# Shaping a nanobody against a Clostridium helix-turn-helix protein

A tyrosine in a loop was the landmark of this site on the target, a helix-turn-helix domain protein from Clostridium. Nearby ran a helix offering both hydrophobic and charged side chains.

Target sequence: MKLCRNLFGDIIKNKRVILNLSQEELVAKLNLLGLEINQSDLSRIESLKRPLYDYELYCFCKILDINIDQFISYDMTTLLSEITMK

Starting nanobody: EVQLQESGGGLVQAGGSLRLSCAASGSISSAIQIGWYRQAPGKQREVVAVILGADDLDYVDSVKGRFTISRDNAKNTVYLQMNSLKPEDTAVYYCNVRFGGYPSYREWGKGTLVTVSS

Folding the sequences together gives this model.
């Protein structure tokens, strides 16, 4: 099992690509909201190699029109079991 | 660990239709993202369509109106209905499922080849 530093980078990447945004274009939109990241940060977030902080996730959800409620229903039992057993 | 297997590809004339299936070895009802991806010769694998959460469907522009992603939780199966196929849709198609737990790095399957002749 590979080490992942965040839980949502793959979802972020898929939404960005679907919206036809380059990484640099998404970074520009995030910087306009006041989130200071660069293209390298975004690349590492999307590949699960960098932590994603709660305030960063908020900005991604706002820019990419991701409804956070979509994550309320997912099963935490499996996640907690995997974390605890490691 | 849930295993996924793609099927339903083949050779089809432009304008034709195919329905791809992705059989899961376990429940997909709790998946937070389900996606179909494709890799054309000499290109990177790219997202084609996703279901985010229960019913938020998104498609890349090149397939909107022609492709429909869906799932049947009772059968643990994901589908991609492909209509009005074009030669540009020729690729190996892959599915992947993301659960709300630990993000799985899953090896991509063999996929299913779709060839659209003109």
């Amino acid at each position: 099992m590979k080490l992942c530093r965040n839980l949502f980078g793959d979802i972020i990447k898929n939404k960005r690509v679907i919206l036809n945004l380059s990484q640099e274009e998404l970074v520009a939109k995030l910087n306009l909201l006041g989130l200071e990241i660069n293209q390298s940060d975004l690349s590492r977030i999307e590949s699960l190699k960098r932590p994603l902080y709660d305030y960063e996730l908020y900005c991604f959800c706002k820019i990419l029109d991701i409804n956070i409620d979509q994550f309320i229903s997912y099963d935490m039992t499996t996640l907690l079991s995997e974390i605890t057993m490691k | 660990e849930v295993q996924l297997q793609e099927s339903g590809g083949g050779l089809v004339q432009a304008g034709g239709s195919l329905r791809l299936s992705c059989a899961a070895s376990g429940s997909i009802s709790s998946a937070i993202q389900i996606g179909w991806y494709r890799q054309a010769p000499g290109k990177q694998r790219e997202v084609v369509a996703v279901i985010l959460g229960a019913d938020d469907l998104d498609y890349v522009d090149s397939v909107k109106g022609r492709f429909t992603i869906s799932r049947d939780n009772a059968k643990n199966t994901v589908y991609l209905q492909m209509n009005s196929l074009k030669p540009e849709d020729t690729a190996v198609y892959y599915c992947n499922v993301r659960f709300g737990g630990y993000p799985s790095y899953r090896e991509w399957g063999k996929g299913t080849l779709v060839t659209v002749s003109s």

Every structure and every effect on binding described here was computed, not measured. Residues are numbered sequentially along each chain, without an antibody scheme.

Initially, the binder's I32, in CDR1, rested against that tyrosine, Y74, and target F71. CDR2 and the framework covered the helix carrying target I11 and I18, while binder D58 and R98 formed salt bridges with target K15 and D10, respectively. CDR3 reached toward both ends of the target chain. Each variant was made from the best binder so far, the parent sequence, and compared with it.

## CDR2 and CDR3 around the target helix

Predicted affinity after L52Q and G53S stood below that of the parent sequence. Binder L52 had leaned on target I11, and G53 had grazed target Q70. The variant could not be placed reliably, so the cost of putting a polar amide against hydrophobic I11 was only an inference.

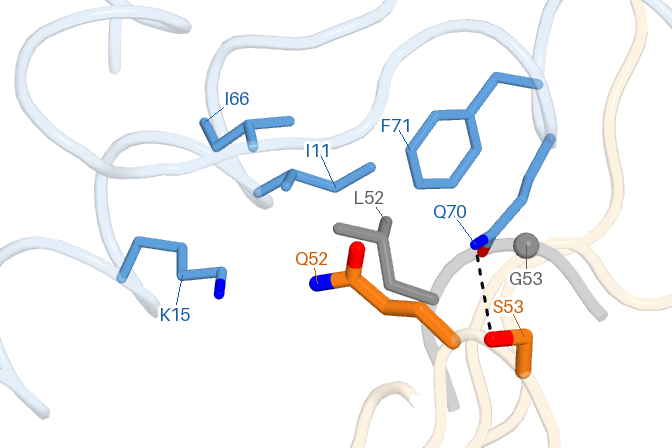
L52Q and G53S near target I11 and Q70, with old side chains gray, new ones orange and target residues blue. These views use one predicted model apiece and draw its polar contacts as dashes; only those that persist from model to model count as bonds in the text.

The next variant carried V50W, D56N and G100S; modelled binding was greatly diminished. The original residues had met target I18, Q70 and, faintly, Y74 and L79. No dependable complex emerged. Tryptophan may have crowded the helix, but its effect could not be separated from the others.

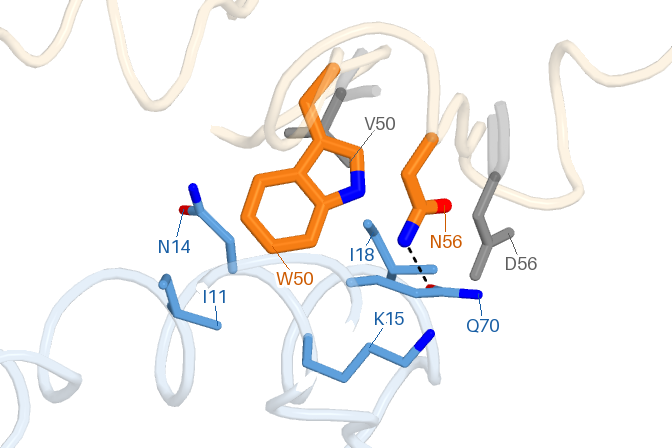
V50W and D56N beside target N14, I18 and Q70.

The binder was altered by I32R, G101V and Y105W, and its predicted grip loosened. I32 had lain against the target's aromatic F71 and Y74, G101 near target L7, and Y105 against target K2. The new arrangement was uncertain, although charged arginine plausibly fitted those rings less well than compact isoleucine.

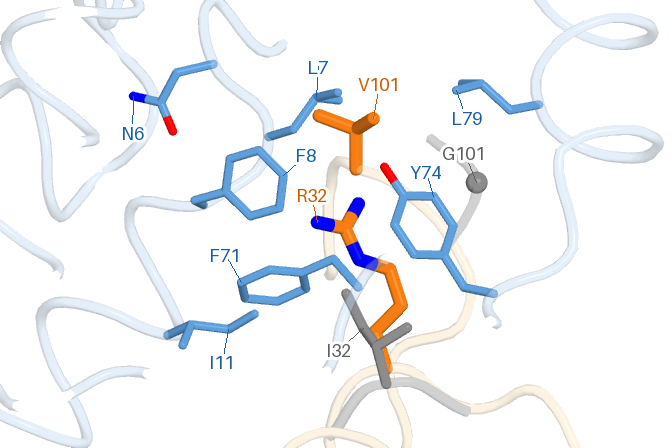
G101V and I32R laid onto the parent's pose, near target L7, F71 and Y74.

With D58F and P103L, the complex was expected to form far less readily. Phenylalanine could not reproduce the salt bridge to target K15, and leucine removed a rigid proline that had nestled against target C4, L7 and L48. Without a trustworthy structure, either explanation remained possible.

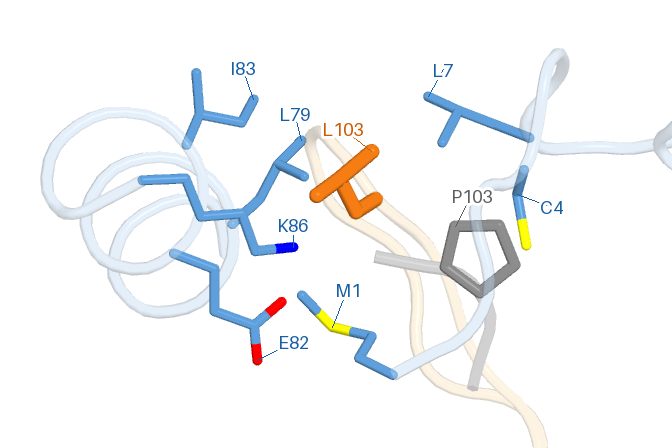
P103L superimposed on the parent's pose, near target M1, C4 and L7.

## CDR3 and the target's chain ends

Our model estimated that S30A and Y102H left binding about unchanged. Neither residue at binder position 30 held a steady contact. Y102 had touched target M1 and E82, bonding to the latter through its backbone, whereas histidine only brushed target T78 and E82. Those tyrosine contacts therefore seemed dispensable. The parent sequence was retained.

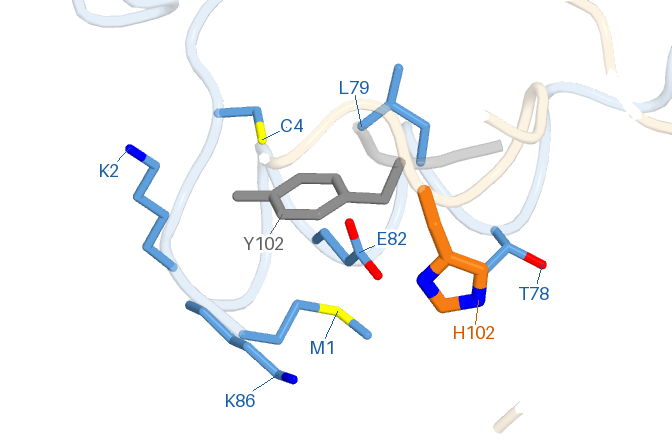
Y102H beside target M1, T78 and E82.

Computed affinity after S30T and R98A fell far below that of the parent sequence. Binder S30 had lacked a stable partner, but R98 had paired with target D10 and donated a hydrogen bond to the backbone of target L7. Alanine's side chain could do neither, making it the likelier cause, though the variant's placement was unresolved.

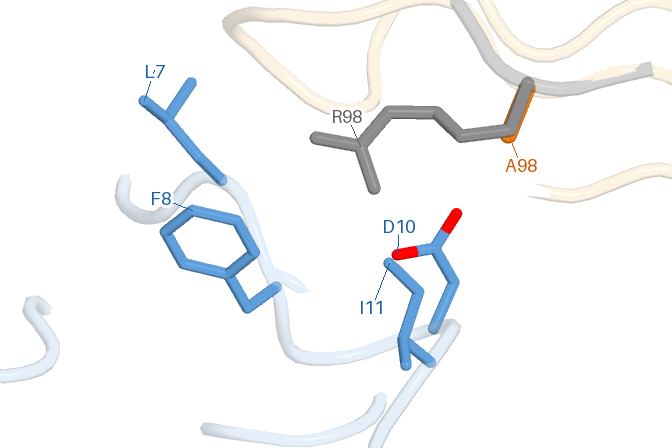
R98A laid onto the parent's pose, beside target L7 and D10.

In the variant bearing R98L and G101S, predicted binding was diminished. Leucine offered hydrocarbon bulk but no charge for target D10, while serine replaced a flexible glycine close to target L7 and L79. No reliable geometry was obtained, but the result suggested that bulk alone could not replace arginine.

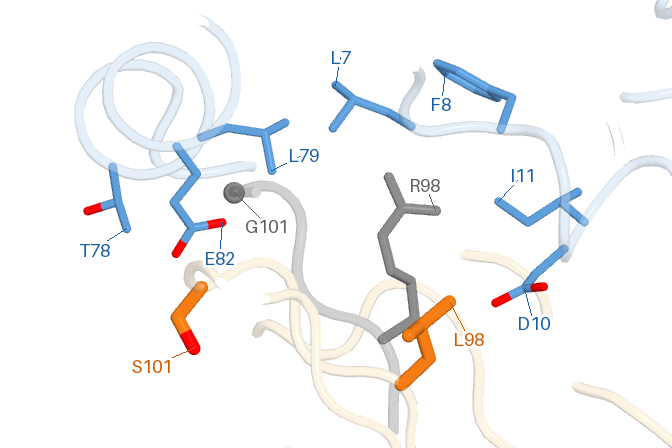
R98L and G101S near target L7, D10 and L79.

## The polar helix face and the tyrosine loop

The mutations Q33N, G53S and D58S loosened the binder's modelled grip. Q33 had touched target I11 and hydrogen-bonded to target N14, which the shorter asparagine might have struggled to reach. D58S removed the charge facing target K15, and G53S added a hydroxyl near target Q70. The complex was too uncertain to distinguish these effects.

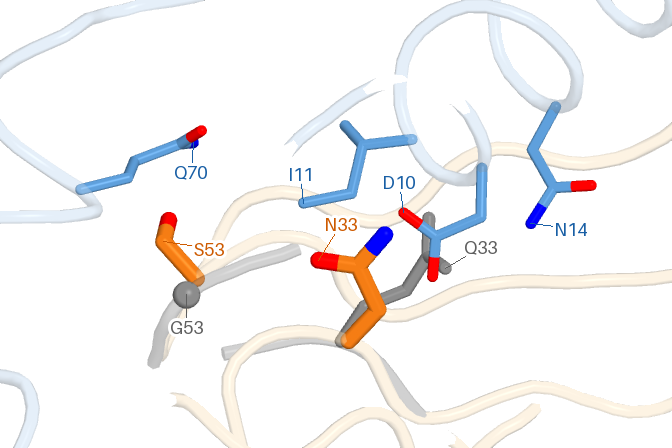
Q33N and G53S overlaid on the parent's pose, near target I11, N14 and Q70.

Once the binder underwent S30N and G100L, its complex was predicted to form far more readily. N30 reached target Y74 and D75, where serine had held no steady contact. L100 lightly touched a broader, largely hydrophobic surface than glycine had, including target L7, F8, F71 and M76. Better coverage around the tyrosine apparently outweighed the loss of packing by binder V50 and D56. Both mutations entered the parent sequence.

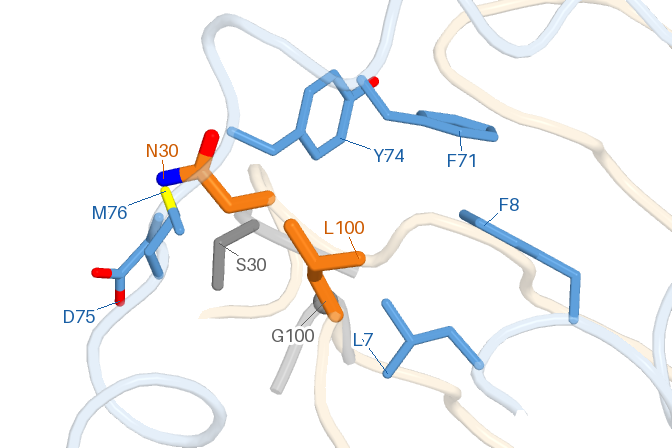
G100L and S30N among target L7, F71, Y74 and D75.

Predicted affinity after A54K, D56Q and D58S stood above that of the parent sequence. K54 lay against target Y74 and bonded through its backbone to target Q70, both of which alanine had merely skimmed. Q56, longer than the unengaged aspartate and able to donate hydrogen bonds, reached the target backbone at D65 and N67. S58 replaced the salt bridge to target K15 with a hydrogen bond, so that charge pair appeared nonessential. The backbone of binder A31 also gained a bond to target Y74. All three mutations were carried forward.

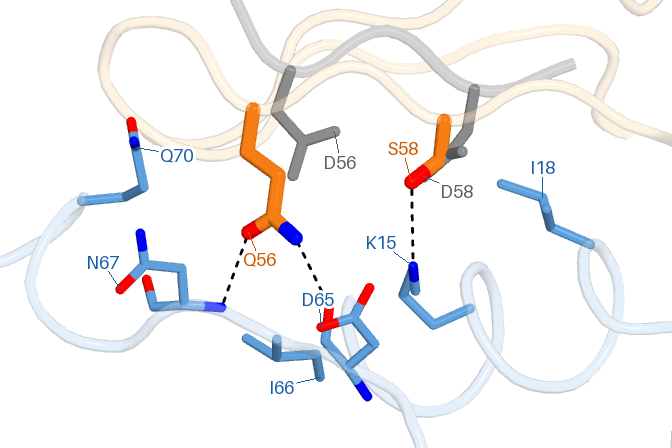
D56Q and D58S near target K15, I18, D65 and N67.

The next variant combined L100I and Y102L; computed binding was roughly preserved. Isoleucine kept leucine's contact with target M76 and added Y74, while binder position 102 lost its backbone bond to target E82. The changes may have been minor or may have cancelled, and neither was kept.

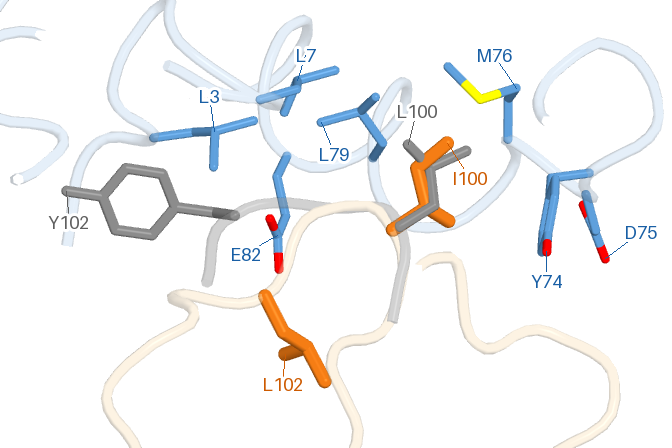
Y102L and L100I beside target Y74, M76 and E82.

## The surface around target I11 and D10

The binder was altered by L52I and G53I, and its predicted grip tightened. Position 52 kept the same target partners, I11 and K15. Glycine 53 had offered a backbone hydrogen bond to target Y74, whereas isoleucine settled among target F8, I11, I68, Q70 and F71. Burying this mostly hydrophobic patch probably explained the gain, although G53I was not tested alone. Binder Q33 gained a bond to target D10, while K54 and D55 lost their backbone bonds to target Q70. Both mutations joined the parent sequence.

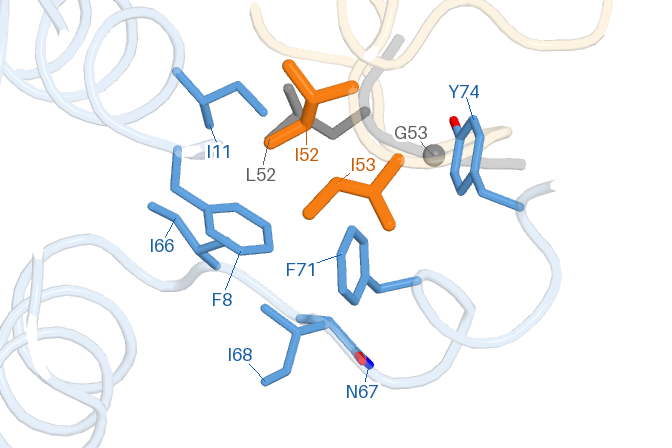
G53I and L52I among target F8, I11, I68 and F71.

With S58Y, R98F and G101W, the complex was expected to form much less readily. Large aromatics replaced the serine bonded to target K15, the arginine paired with target D10, and a glycine whose backbone bonded to that of target C4. Crowding and lost polar contacts were both plausible, but no credible structure was available to check them.

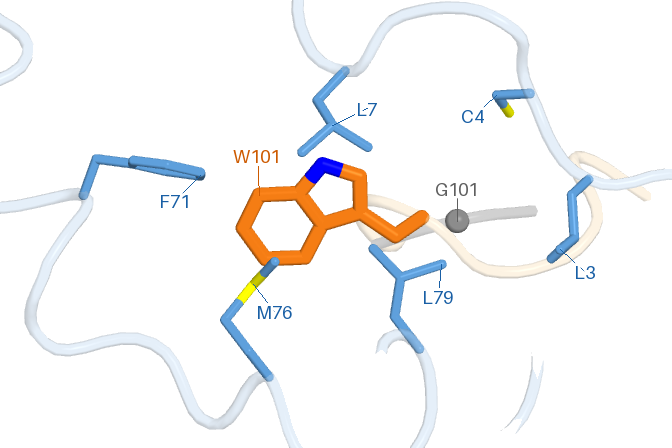
G101W laid onto the parent's pose, near target C4, L7 and L79.

Our model estimated that N30K and R98S sharply diminished binding. K30 exchanged asparagine's packing and hydrogen bond at target D75 for a salt bridge. S98 scarcely reached target D10, losing arginine's salt bridge and its bond to the target's L7 backbone; binder Q33 also let go of D10. Together with the earlier replacements, this pointed to a need for arginine's reach and charge.

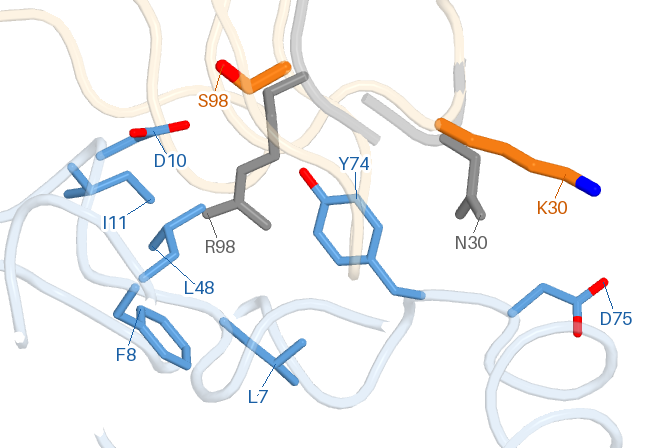
R98S and N30K near target L7, D10 and D75.

Modelled affinity after I53T and Y59W stood below that of the parent sequence. Binder position 59 only grazed target I18 with either ring. T53 made hydrogen bonds to target Q70 and Y74 but gave up target F8, I11, I68 and F71. New polar bonds, including others from binder K54 and Q56, apparently could not repay the lost hydrophobic burial.

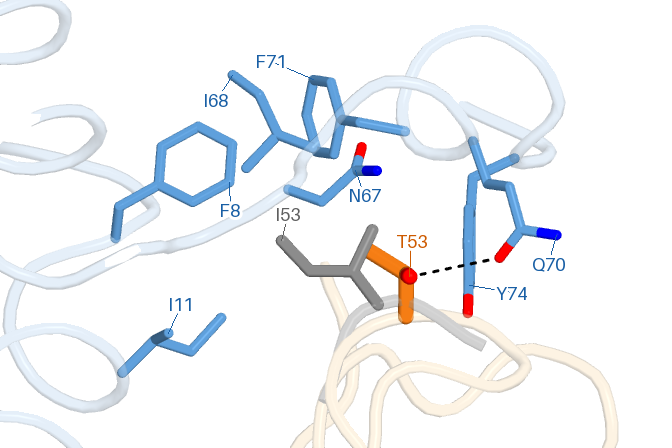
I53T beside target F8, I11, Q70 and Y74.

In the variant carrying I32L, I52L and I53G, predicted binding was greatly diminished. L32 retained the target's F71 and Y74 but lost I11, and position 52 kept its partners. Glycine left the hydrophobic patch uncovered, even as neighbouring backbone bonds to target Q70 returned. The reversion supported a role for binder I53, though I32L may have added to the loss.

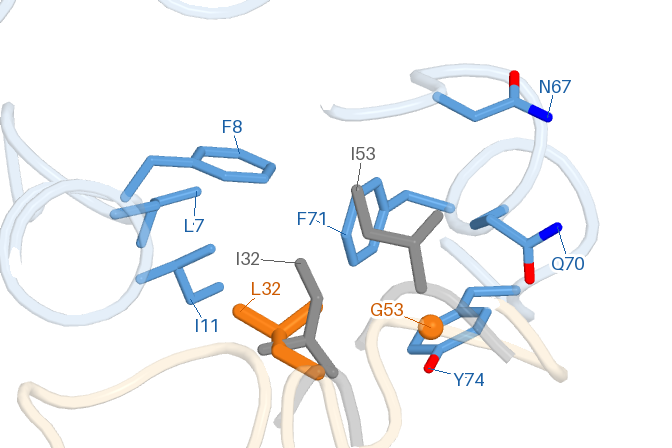
I53G and I32L near target F8, I11, F71 and Y74.

## CDR2 and CDR3 on either side of the tyrosine

The binder was again altered by L100I and Y102L, now in the newer parent sequence, and its computed grip stayed much as it was. Position 100 traded target L7 for F71 while keeping Y74 and M76, suggesting that either branched side chain suited this surface. L102 lost tyrosine's contacts with target M1 and E82 at little apparent cost. Neither mutation was adopted.

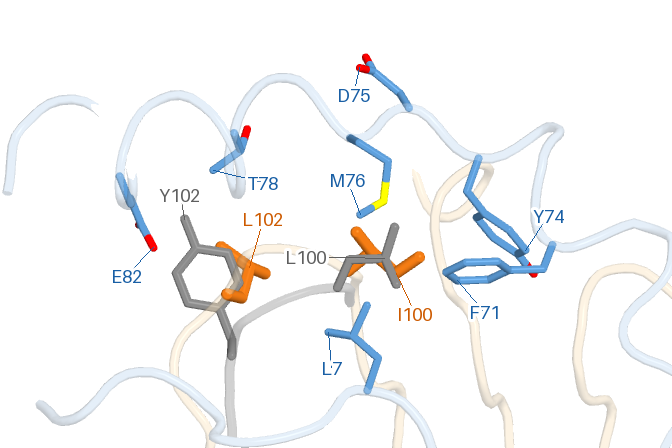
L100I and Y102L near target L7, F71, M76 and E82.

After I53E, S58G and G101A, the complex was predicted to form far less readily. Glutamate kept target Q70 and F71 but lost F8, I11 and I68, consistent with the cost of burying a charge. G58 could no longer hydrogen-bond to target K15, and A101 touched target L79 instead of bonding to C4. Any of these could have contributed.

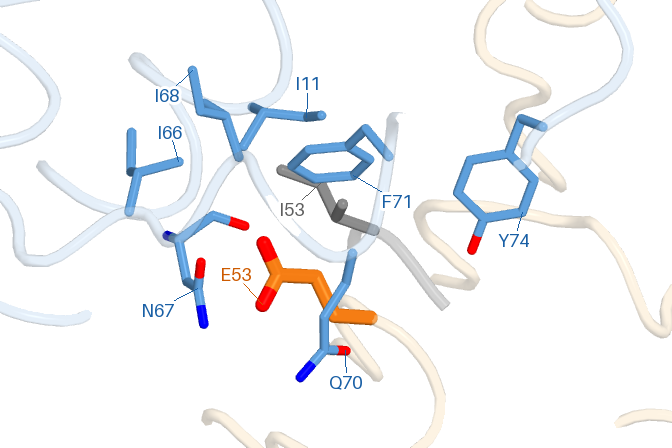
I53E beside target I11, I68, Q70 and F71.

Our model estimated that D55S and P103R made little difference to binding. Serine preserved aspartate's hydrogen bond to target Q70. Binder P103 by now only skimmed the target's N-terminus, as did arginine, which suggested that both positions were tolerant in this setting. The parent sequence stayed unchanged.

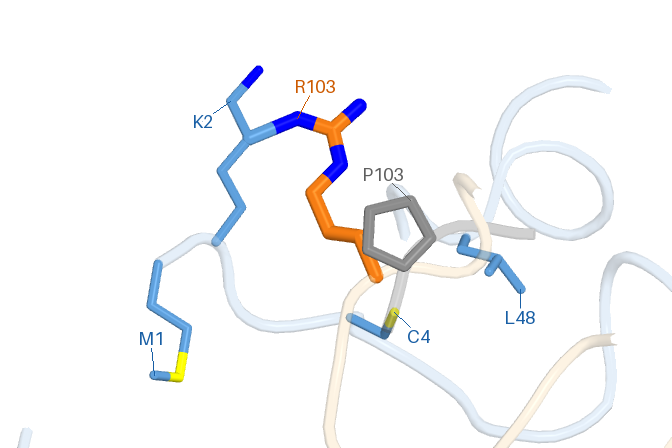
P103R near target M1, K2 and C4.

## What the target wanted from a binder

The best design combined S30N, L52I, G53I, A54K, D56Q, D58S and G100L. It had a confidently modelled interface and was predicted to bind far better than the starting nanobody.

Final sequence: EVQLQESGGGLVQAGGSLRLSCAASGSISNAIQIGWYRQAPGKQREVVAVIIIKDQLSYVDSVKGRFTISRDNAKNTVYLQMNSLKPEDTAVYYCNVRFLGYPSYREWGKGTLVTVSS

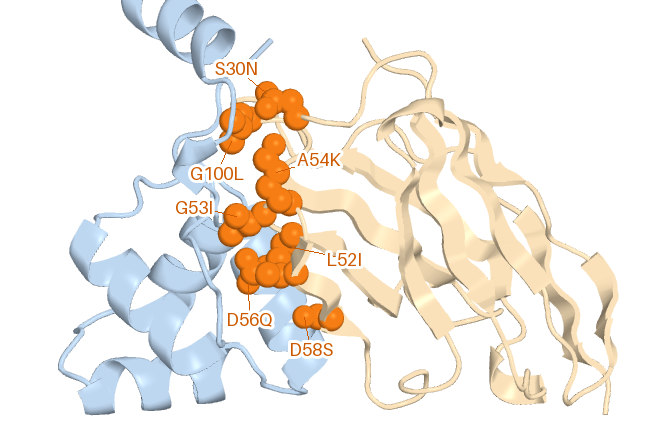
The final complex, with the target pale blue, the binder pale orange and side chains that differ from the start as orange spheres.

The predictions favored a hydrophobic centre beside a charged anchor. Isoleucine at binder position 53 covered target F8, I11, I68 and F71, supported by binder I32 and I52, while leucine or isoleucine at 100 met target Y74 and M76. Arginine at 98 tied the binder to target D10 and the L7 backbone. Every variant lacking it fared worse, although each also carried other mutations.

Around that centre, the favored design used polar side chains: binder N30 for target D75, Q33 for D10 and N14, Q56 for the N67 backbone, and S58 for K15. Binder K54 lay along target Y74. Positions 55, 102 and, in the final setting, 103 of the binder appeared more forgiving.

The predictions argued against replacing binder R98 and against glycine, polar or charged residues at 53. Less certainly, they disfavored aromatic bulk at 50 and 58, and any side chain in place of G101.